Shaping a nanobody loop against Parkinson disease 7 domain-containing protein 1-like

Our binder, a nanobody, covers a short strand of Parkinson disease 7 domain-containing protein 1-like, along with a neighbouring helix and nearby loops. All structures and binding effects here are a model's plausible guesses, not measurements.

Target: MTSKPTCLIVASAASAGVSARSFHQCFHLCSSVFNLQTATPGGKPIDFAGVDDSTARWVQEFSVKPYANPAKLESIDGARYQALLIPDCPGALNDLAHSGSLARILSHFISHQSEDLCFSDSSGFNP

Starting nanobody: QVQLVESGGGLVQAGGSLRLSCAASGNIYNIDSMGWYRQTPGSQRELVATIDAEGGKLAGNTNYVDSVKGRFTISGDNAKNTVYLQMSSLKPEDTAVYYCNLKLKTPYHGVRISYWGQGTQVTVSS

Predicted structure:
């Protein structure tokens, strides 16, 4: 009766993408303890920006994983997740800041899950 | 390693024209699209125009933000991995830093990789 808790990583679908370094840090924080899922607005592909020598191999390895196919953020039920991470997304003001779906997920984490973790990597996203 | 080099920006009077160029070099593989985005201080980067790859060439569908339709034209030179933005009938509200973008496909539909240029300033005086 042992189930690993699940972490949701939410990324912006805006054209500026998501920082590969920040996303890698989010992945590193949680991959050994949590099952991972990803989500974007509309389920659009995760668009890594700033890929360099230090992140390129990891991006390639990440791309083949089932959880690299993001769920539609609009379909997410926050109650199914024990952690929420939002990596640095330069364009988050275009979509995540105005997402009613993300606001509902965040409100659930604040109201109902005092022991669970909600982290946002700073970059001007401020729900 | 991929590099994008923009050129062609500058100061122009309202009603004038500019042509921006963006040359991509390095290990370029599985191009999904190239395009131009612009940004003013305090705002997020805005799509201006994109051109999709078809059969490995920058000759697919084009897309424009409504405010530039009929005034701007995006085109590609497949031999040079270069995209151009021909800007006509420029308005003061077109003033921004213009960034070139290259998106590469991975083997999996869930992930893309973006490269960005350093930007070129376009200033349209009234």
């Amino acid at each position: 009766m042992t189930s690993k808790p699940t972490c949701l990583i939410v990324a912006s679908a805006a054209s500026a993408g998501v920082s590969a370094r920040s996303f890698h840090q989010c992945f590193h924080l949680c991959s050994s303890v949590f099952n991972l899922q990803t989500a974007t607005p509309g389920g659009k592909p995760i668009d890594f920006a700033g890929v360099d020598d230090s992140t390129a191999r990891w991006v390639q390895e990440f791309s083949v994983k089932p959880y690299a196919n993001p769920a539609k953020l609009e379909s997410i039920d926050g109650a199914r997740y024990q952690a929420l991470l939002i990596p640095d997304c330069p364009g988050a003001l275009n979509d995540l800041a105005h997402s009613g779906s993300l606001a509902r997920i965040l409100s659930h984490f604040i109201s109902h899950q005092s022991e669970d973790l909600c982290f946002s990597d700073s970059s001007g996203f401020n729900p | 390693q991929v590099q994008l080099v923009e050129s062609g920006g500058g100061l122009v009077q309202a009603g004038g024209s500019l042509r921006l160029s963006c040359a991509a070099s390095g290990n370029i593989y599985n191009i999904d699209s190239m395009g131009w985005y612009r940004q003013t201080p305090g705002s997020q980067r805005e799509l201006v125009a994109t051109i999709d790859a078809e059969g490995g060439k920058l000759a697919g569908n084009t897309n424009y933000v409504d405010s530039v339709k009929g005034r701007f034209t995006i085109s590609g030179d497949n031999a040079k991995n270069t995209v151009y933005l021909q800007m006509s009938s420029l308005k003061p509200e077109d003033t921004a830093v213009y960034y070139c973008n290259l998106k590469l496909k991975t083997p999996y539909h869930g992930v893309r990789i973006s490269y960005w240029g350093q930007g070129t300033q376009v200033t349209v005086s009234s």

Numbering is sequential along each chain, with no antibody scheme. The binder's third complementarity-determining loop, CDR3, pairs backbone to backbone with the target's strand at Ile46 and Phe48 and rests against the helix around Ser63. Each variant makes its swaps in the best design so far and is judged against it.

Problem: In CDR3, His109 grazes the target's Pro45 and Asn69, Val111 lies against its Phe48, Phe62 and Ser63, and Arg112 pairs with its strand and salt-bridges Asp47. Should we expect histidine 109 to valine, valine 111 to methionine and arginine 112 to asparagine to change binding?

Solution: Yes, much for the worse, the model predicts. No reliable pose emerges. The lost charge or altered packing could be responsible.

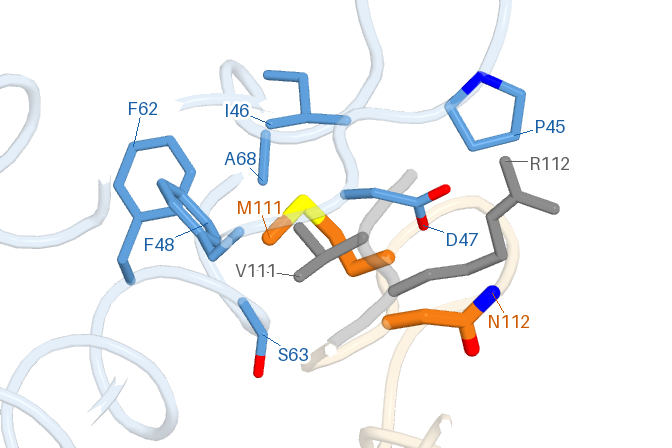
Valine 111 to methionine and arginine 112 to asparagine, old side chains gray and new orange, with target Asp47, Phe48 and Phe62 in blue. The close-ups each come from a single predicted structure, whose polar contacts are dashed; some don't hold up in repeat predictions, and the text doesn't count them.

Problem: The binder's Tyr108 leans on target Ser63 and Val64, while its Gly110 hydrogen-bonds to target Ile46 and Asn69. With tyrosine 108 to glycine, glycine 110 to alanine and arginine 112 to tyrosine, how would it fare?

Solution: Likely better, and we keep all three. Tyr112 preserves the strand pairing without the salt bridge. Positions 108 and 110 loosen, but binder Tyr29 and Thr106 gain hydrogen bonds to target Gln60 and Ser63, respectively. Perhaps the loop settles better against the helix.

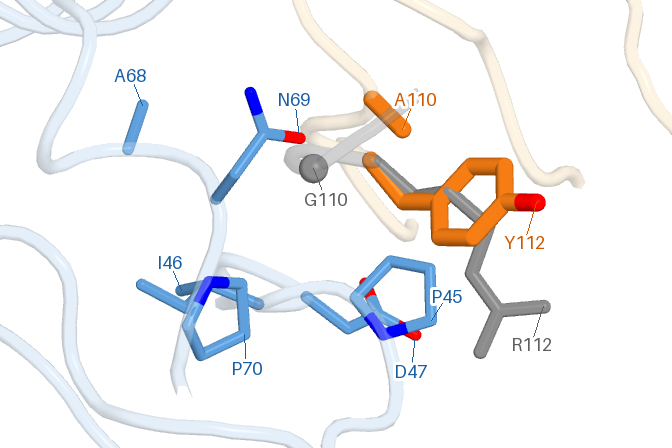
Arginine 112 to tyrosine and glycine 110 to alanine, by target Pro45, Ile46 and Asn69.

Problem: The binder's Ser114 hydrogen-bonds to target Asp47 and pairs with the backbone of Phe48. Does serine 114 to tyrosine weaken the interaction?

Solution: Yes, predicted binding falls sharply, with no convincing placement. The ring is probably too bulky beside the strand.

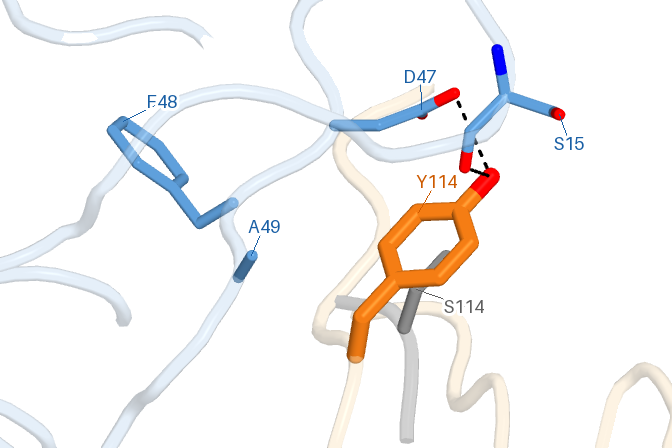
Serine 114 to tyrosine, by target Asp47, Phe48 and Ala49.

Problem: The binder's Gly108 only brushes target Ser63 and Val64, while its Ser114 holds the strand. What's the verdict on glycine 108 to serine with serine 114 to proline?

Solution: Unfavorable: much weaker modelled binding and no settled pose. Proline lacks a backbone amide hydrogen and may break the pairing.

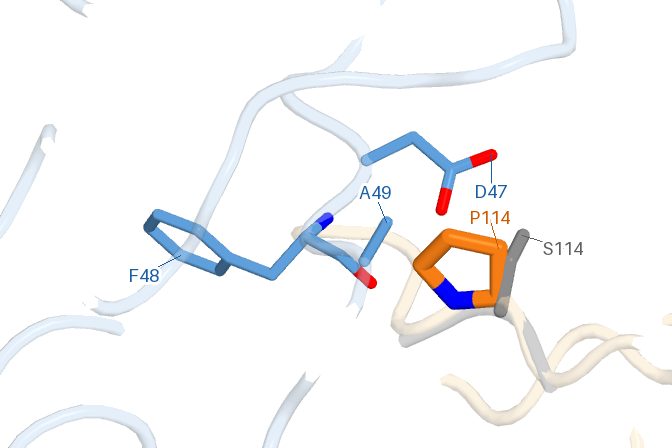
Serine 114 to proline, overlaid on the earlier pose by target Phe48.

Problem: The binder's Tyr112 rests on target Pro45 and Asp47, the latter also Ser114's partner. Should tyrosine 112 to aspartate and serine 114 to threonine leave binding intact?

Solution: No, it is predicted to be far worse, and the pose is uncertain. The new aspartate may repel Asp47, so we cannot single out threonine.

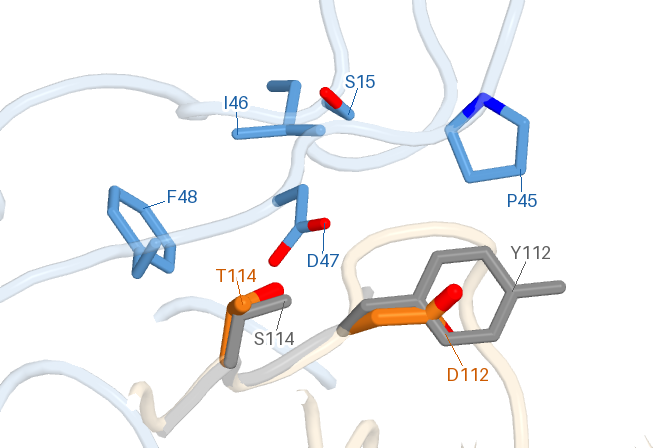
Serine 114 to threonine and tyrosine 112 to aspartate, overlaid by target Pro45 and Asp47.

Problem: The binder's Pro107 skims target Gln60, Ser63 and Val64, and its His109 has no lasting contact. How would it fare with proline 107 to arginine and histidine 109 to leucine?

Solution: Likely far better, and both carry forward. Arg107 lies against Gln60 and Val64, its backbone hydrogen-bonding to Gln60. The backbones of binder Gly108 and Ala110 gain bonds to target Ser63 and Ile46, respectively. Removing proline may free the loop to fit. Leu109 finds no steady partner, so contacts cannot explain any share it has.

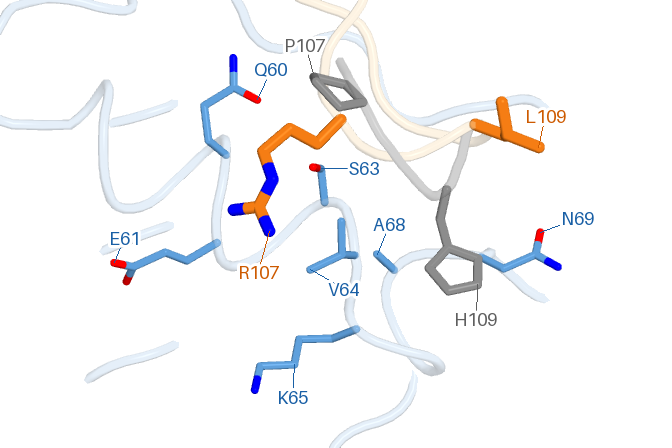
Proline 107 to arginine and histidine 109 to leucine, by target Gln60, Ser63 and Val64.

Problem: The binder's Arg107 and Gly108 now grip the helix, and Tyr112 the strand. Do arginine 107 to proline, glycine 108 to tyrosine and tyrosine 112 to arginine weaken binding?

Solution: Yes, greatly in the prediction, which offers no dependable pose. All three are starting residues, suggesting that a residue's fit depends on its neighbours.

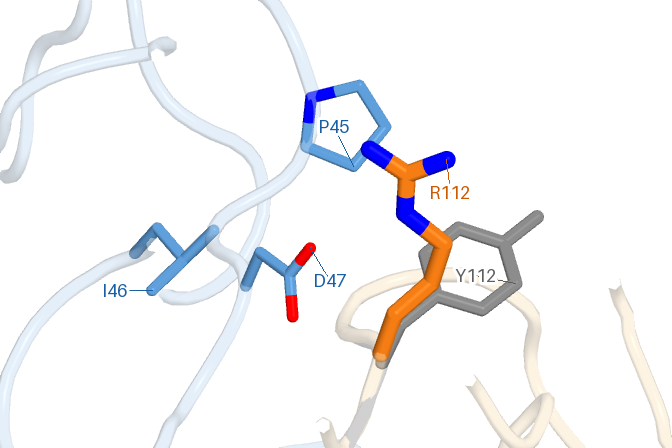
Tyrosine 112 to arginine, by target Pro45, Ile46 and Asp47.

Problem: The binder's Lys103 hardly reaches target Asp47, its Arg107 holds the helix, and its Ile113 nestles against target Val51 and Val59. What's the verdict on lysine 103 to serine, arginine 107 to lysine and isoleucine 113 to valine?

Solution: Much weaker computed binding, with the placement unresolved. Trimming isoleucine may loosen hydrophobic packing, though any of the three could contribute.

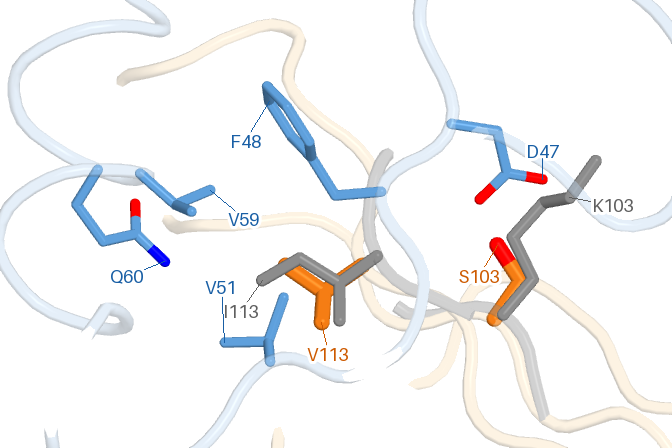
Isoleucine 113 to valine and lysine 103 to serine, overlaid by target Asp47, Val51 and Val59.

Problem: Beyond Arg107 on the helix, the binder's Ala110 meets target Ile46 and Asn69, and its Tyr115 meets target Val51. Should arginine 107 to asparagine, alanine 110 to glutamine and tyrosine 115 to leucine change binding?

Solution: Yes, we expect it to be far worse. No pose is trustworthy, and with three contacts altered the cause stays open.

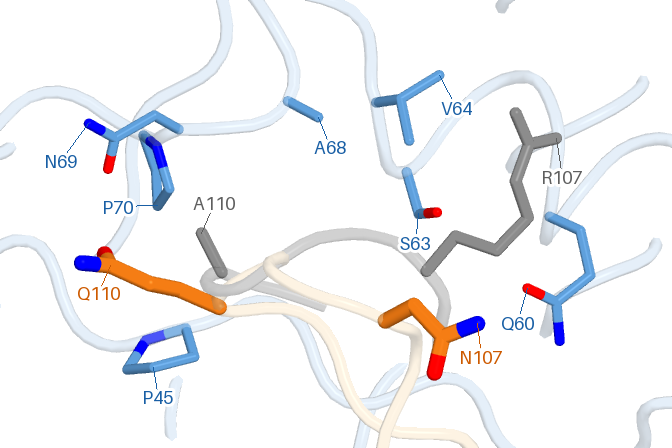
Alanine 110 to glutamine and arginine 107 to asparagine, overlaid by target Gln60 and Asn69.

Problem: The binder's Thr106 touches target Gln60 and hydrogen-bonds to Ser63. How would threonine 106 to lysine fare?

Solution: Likely far worse, without a clear pose. A long, charged chain probably cannot replace compact, hydroxyl-bearing threonine against the helix.

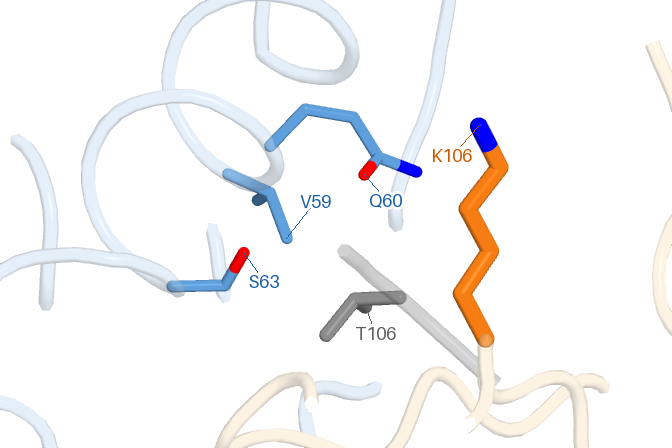
Threonine 106 to lysine, overlaid by target Gln60 and Ser63.

Problem: The binder's Gly108 bonds through its backbone to target Ser63. Does glycine 108 to aspartate weaken the interaction?

Solution: Yes, by a wide predicted margin. Asp108 contacts target Ser63 and Val64 and bonds to the latter's backbone. But binder Thr106 and Arg107 lose their hydrogen bonds to the helix, and Arg107 leaves Val64. The added side chain seems to displace its neighbours.

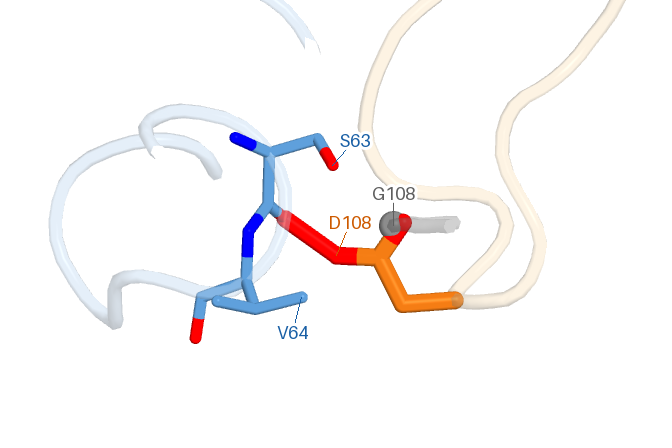
Glycine 108 to aspartate, by target Ser63 and Val64.

Problem: Return to the binder's Thr106, against target Gln60 and Ser63. What's the verdict on threonine 106 to arginine?

Solution: Far weaker predicted binding and no secure placement. As with lysine, length or charge is the probable trouble.

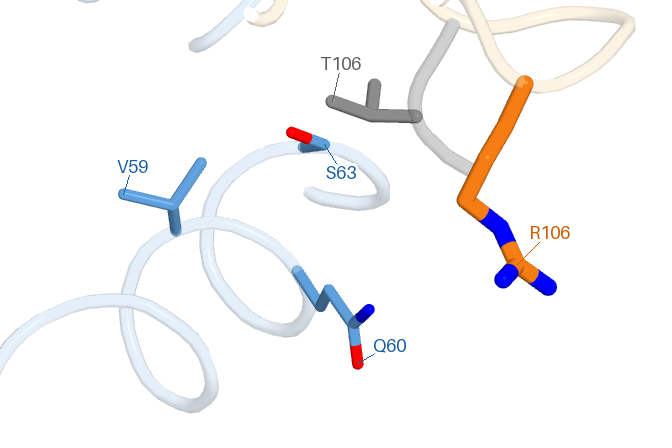
Threonine 106 to arginine, by target Val59, Gln60 and Ser63.

Problem: The binder's Val111 and Ile113 cover target Phe48, Phe62, Val51 and Val59, while its Ser114 holds the strand. Should valine 111 to isoleucine, isoleucine 113 to alanine and serine 114 to tyrosine leave binding intact?

Solution: No, modelled binding is much worse and the pose indeterminate. Tyrosine 114 is harmful alone in an earlier variant, so we learn little about the other two.

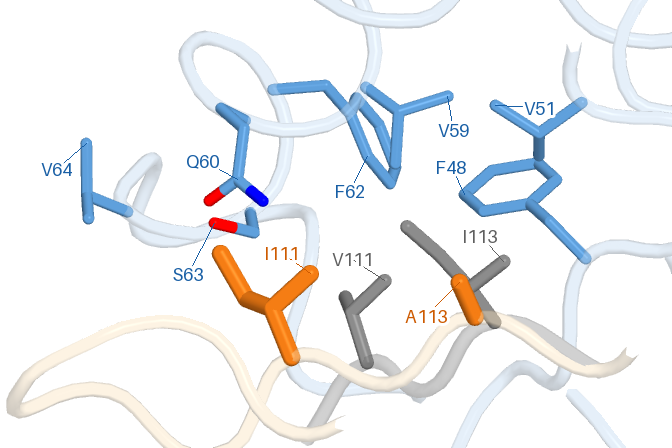
Valine 111 to isoleucine and isoleucine 113 to alanine, overlaid by target Phe48, Val51 and Phe62.

Problem: The binder's Lys105 grazes target Gln60, where Thr106 also rests. How would lysine 105 to glutamine with threonine 106 to glutamate fare?

Solution: Likely far worse. Neither new residue keeps steady contact, and binder Arg107 and Gly108 lose their bonds to the helix. Binder Ala110 gains contact with target Ala68, apparently too little to compensate.

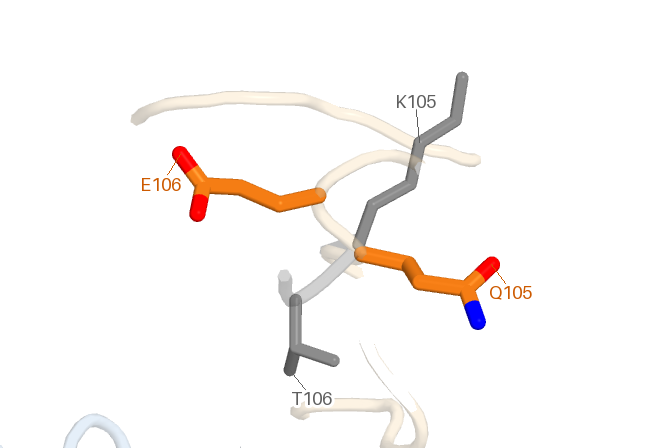
Threonine 106 to glutamate and lysine 105 to glutamine, with the old binder laid onto the new pose.

Problem: The binder's Arg107 and Ala110 make backbone bonds to target Gln60 and Ile46, and its Val111 covers the two phenylalanines. Do arginine 107 to leucine, alanine 110 to proline and valine 111 to proline weaken binding?

Solution: Yes, severely in the model, leaving no credible pose. Consecutive prolines plausibly distort the segment that pairs with the strand.

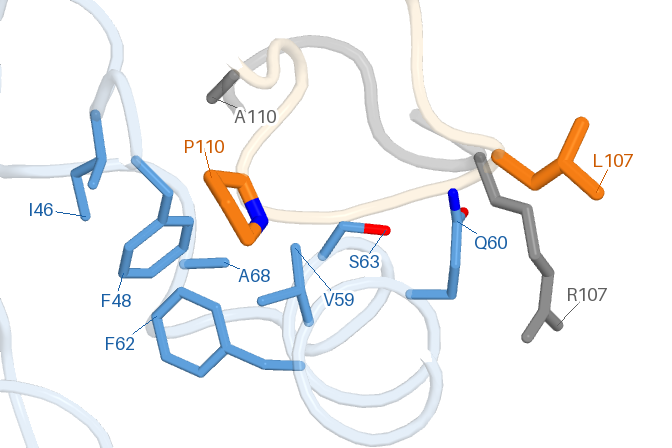
Arginine 107 to leucine and alanine 110 to proline, overlaid by target Ile46 and Gln60.

Problem: The binder's Ser114 still hydrogen-bonds to target Asp47 and Phe48. What's the verdict on serine 114 to valine?

Solution: Favorable: stronger predicted binding, and we keep it. Val114 retains the Phe48 backbone bond and trades the bonds to Asp47 for packing against target Asp47 and Ala49, while binder Tyr112 leaves Asp47. Small, branched valine favors strand geometry and probably fits where tyrosine cannot.

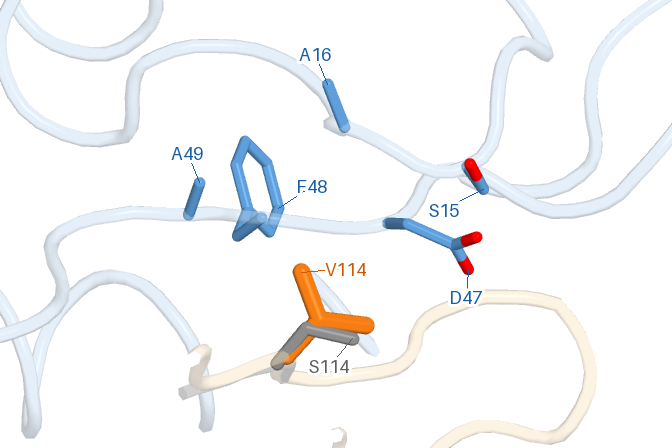
Serine 114 to valine, by target Asp47, Phe48 and Ala49.

This last variant is the best overall, predicted to bind far better than the start. It carries Arg107, Gly108, Leu109, Ala110, Tyr112 and Val114.

Final design: QVQLVESGGGLVQAGGSLRLSCAASGNIYNIDSMGWYRQTPGSQRELVATIDAEGGKLAGNTNYVDSVKGRFTISGDNAKNTVYLQMSSLKPEDTAVYYCNLKLKTRGLAVYIVYWGQGTQVTVSS

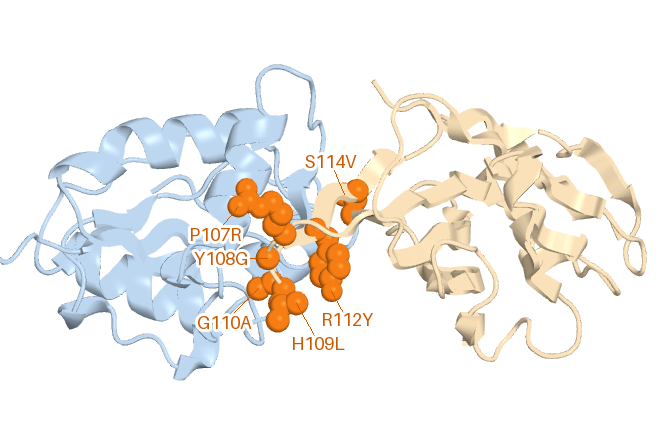
The final complex, target pale blue and binder pale orange, with changed side chains as orange spheres.

What does this target want? The predictions favor a CDR3 whose backbone pairs with target Ile46 and Phe48 through positions 110, 112 and 114, here small alanine, aromatic tyrosine and compact valine. Between them, hydrophobic Val111 and Ile113 cover the target's phenylalanines and valines, while binder Lys103 salt-bridges target Asp47. Against the helix, they favor short, polar Thr106, Arg107 with a backbone free to bond, and Gly108 with no side chain.

They disfavor long, charged residues at binder position 106, aspartate at 108 and a bulky ring at 114. Less certainly, since those swaps come in groups, they also disfavor an acid at 112 and prolines in the pairing segment.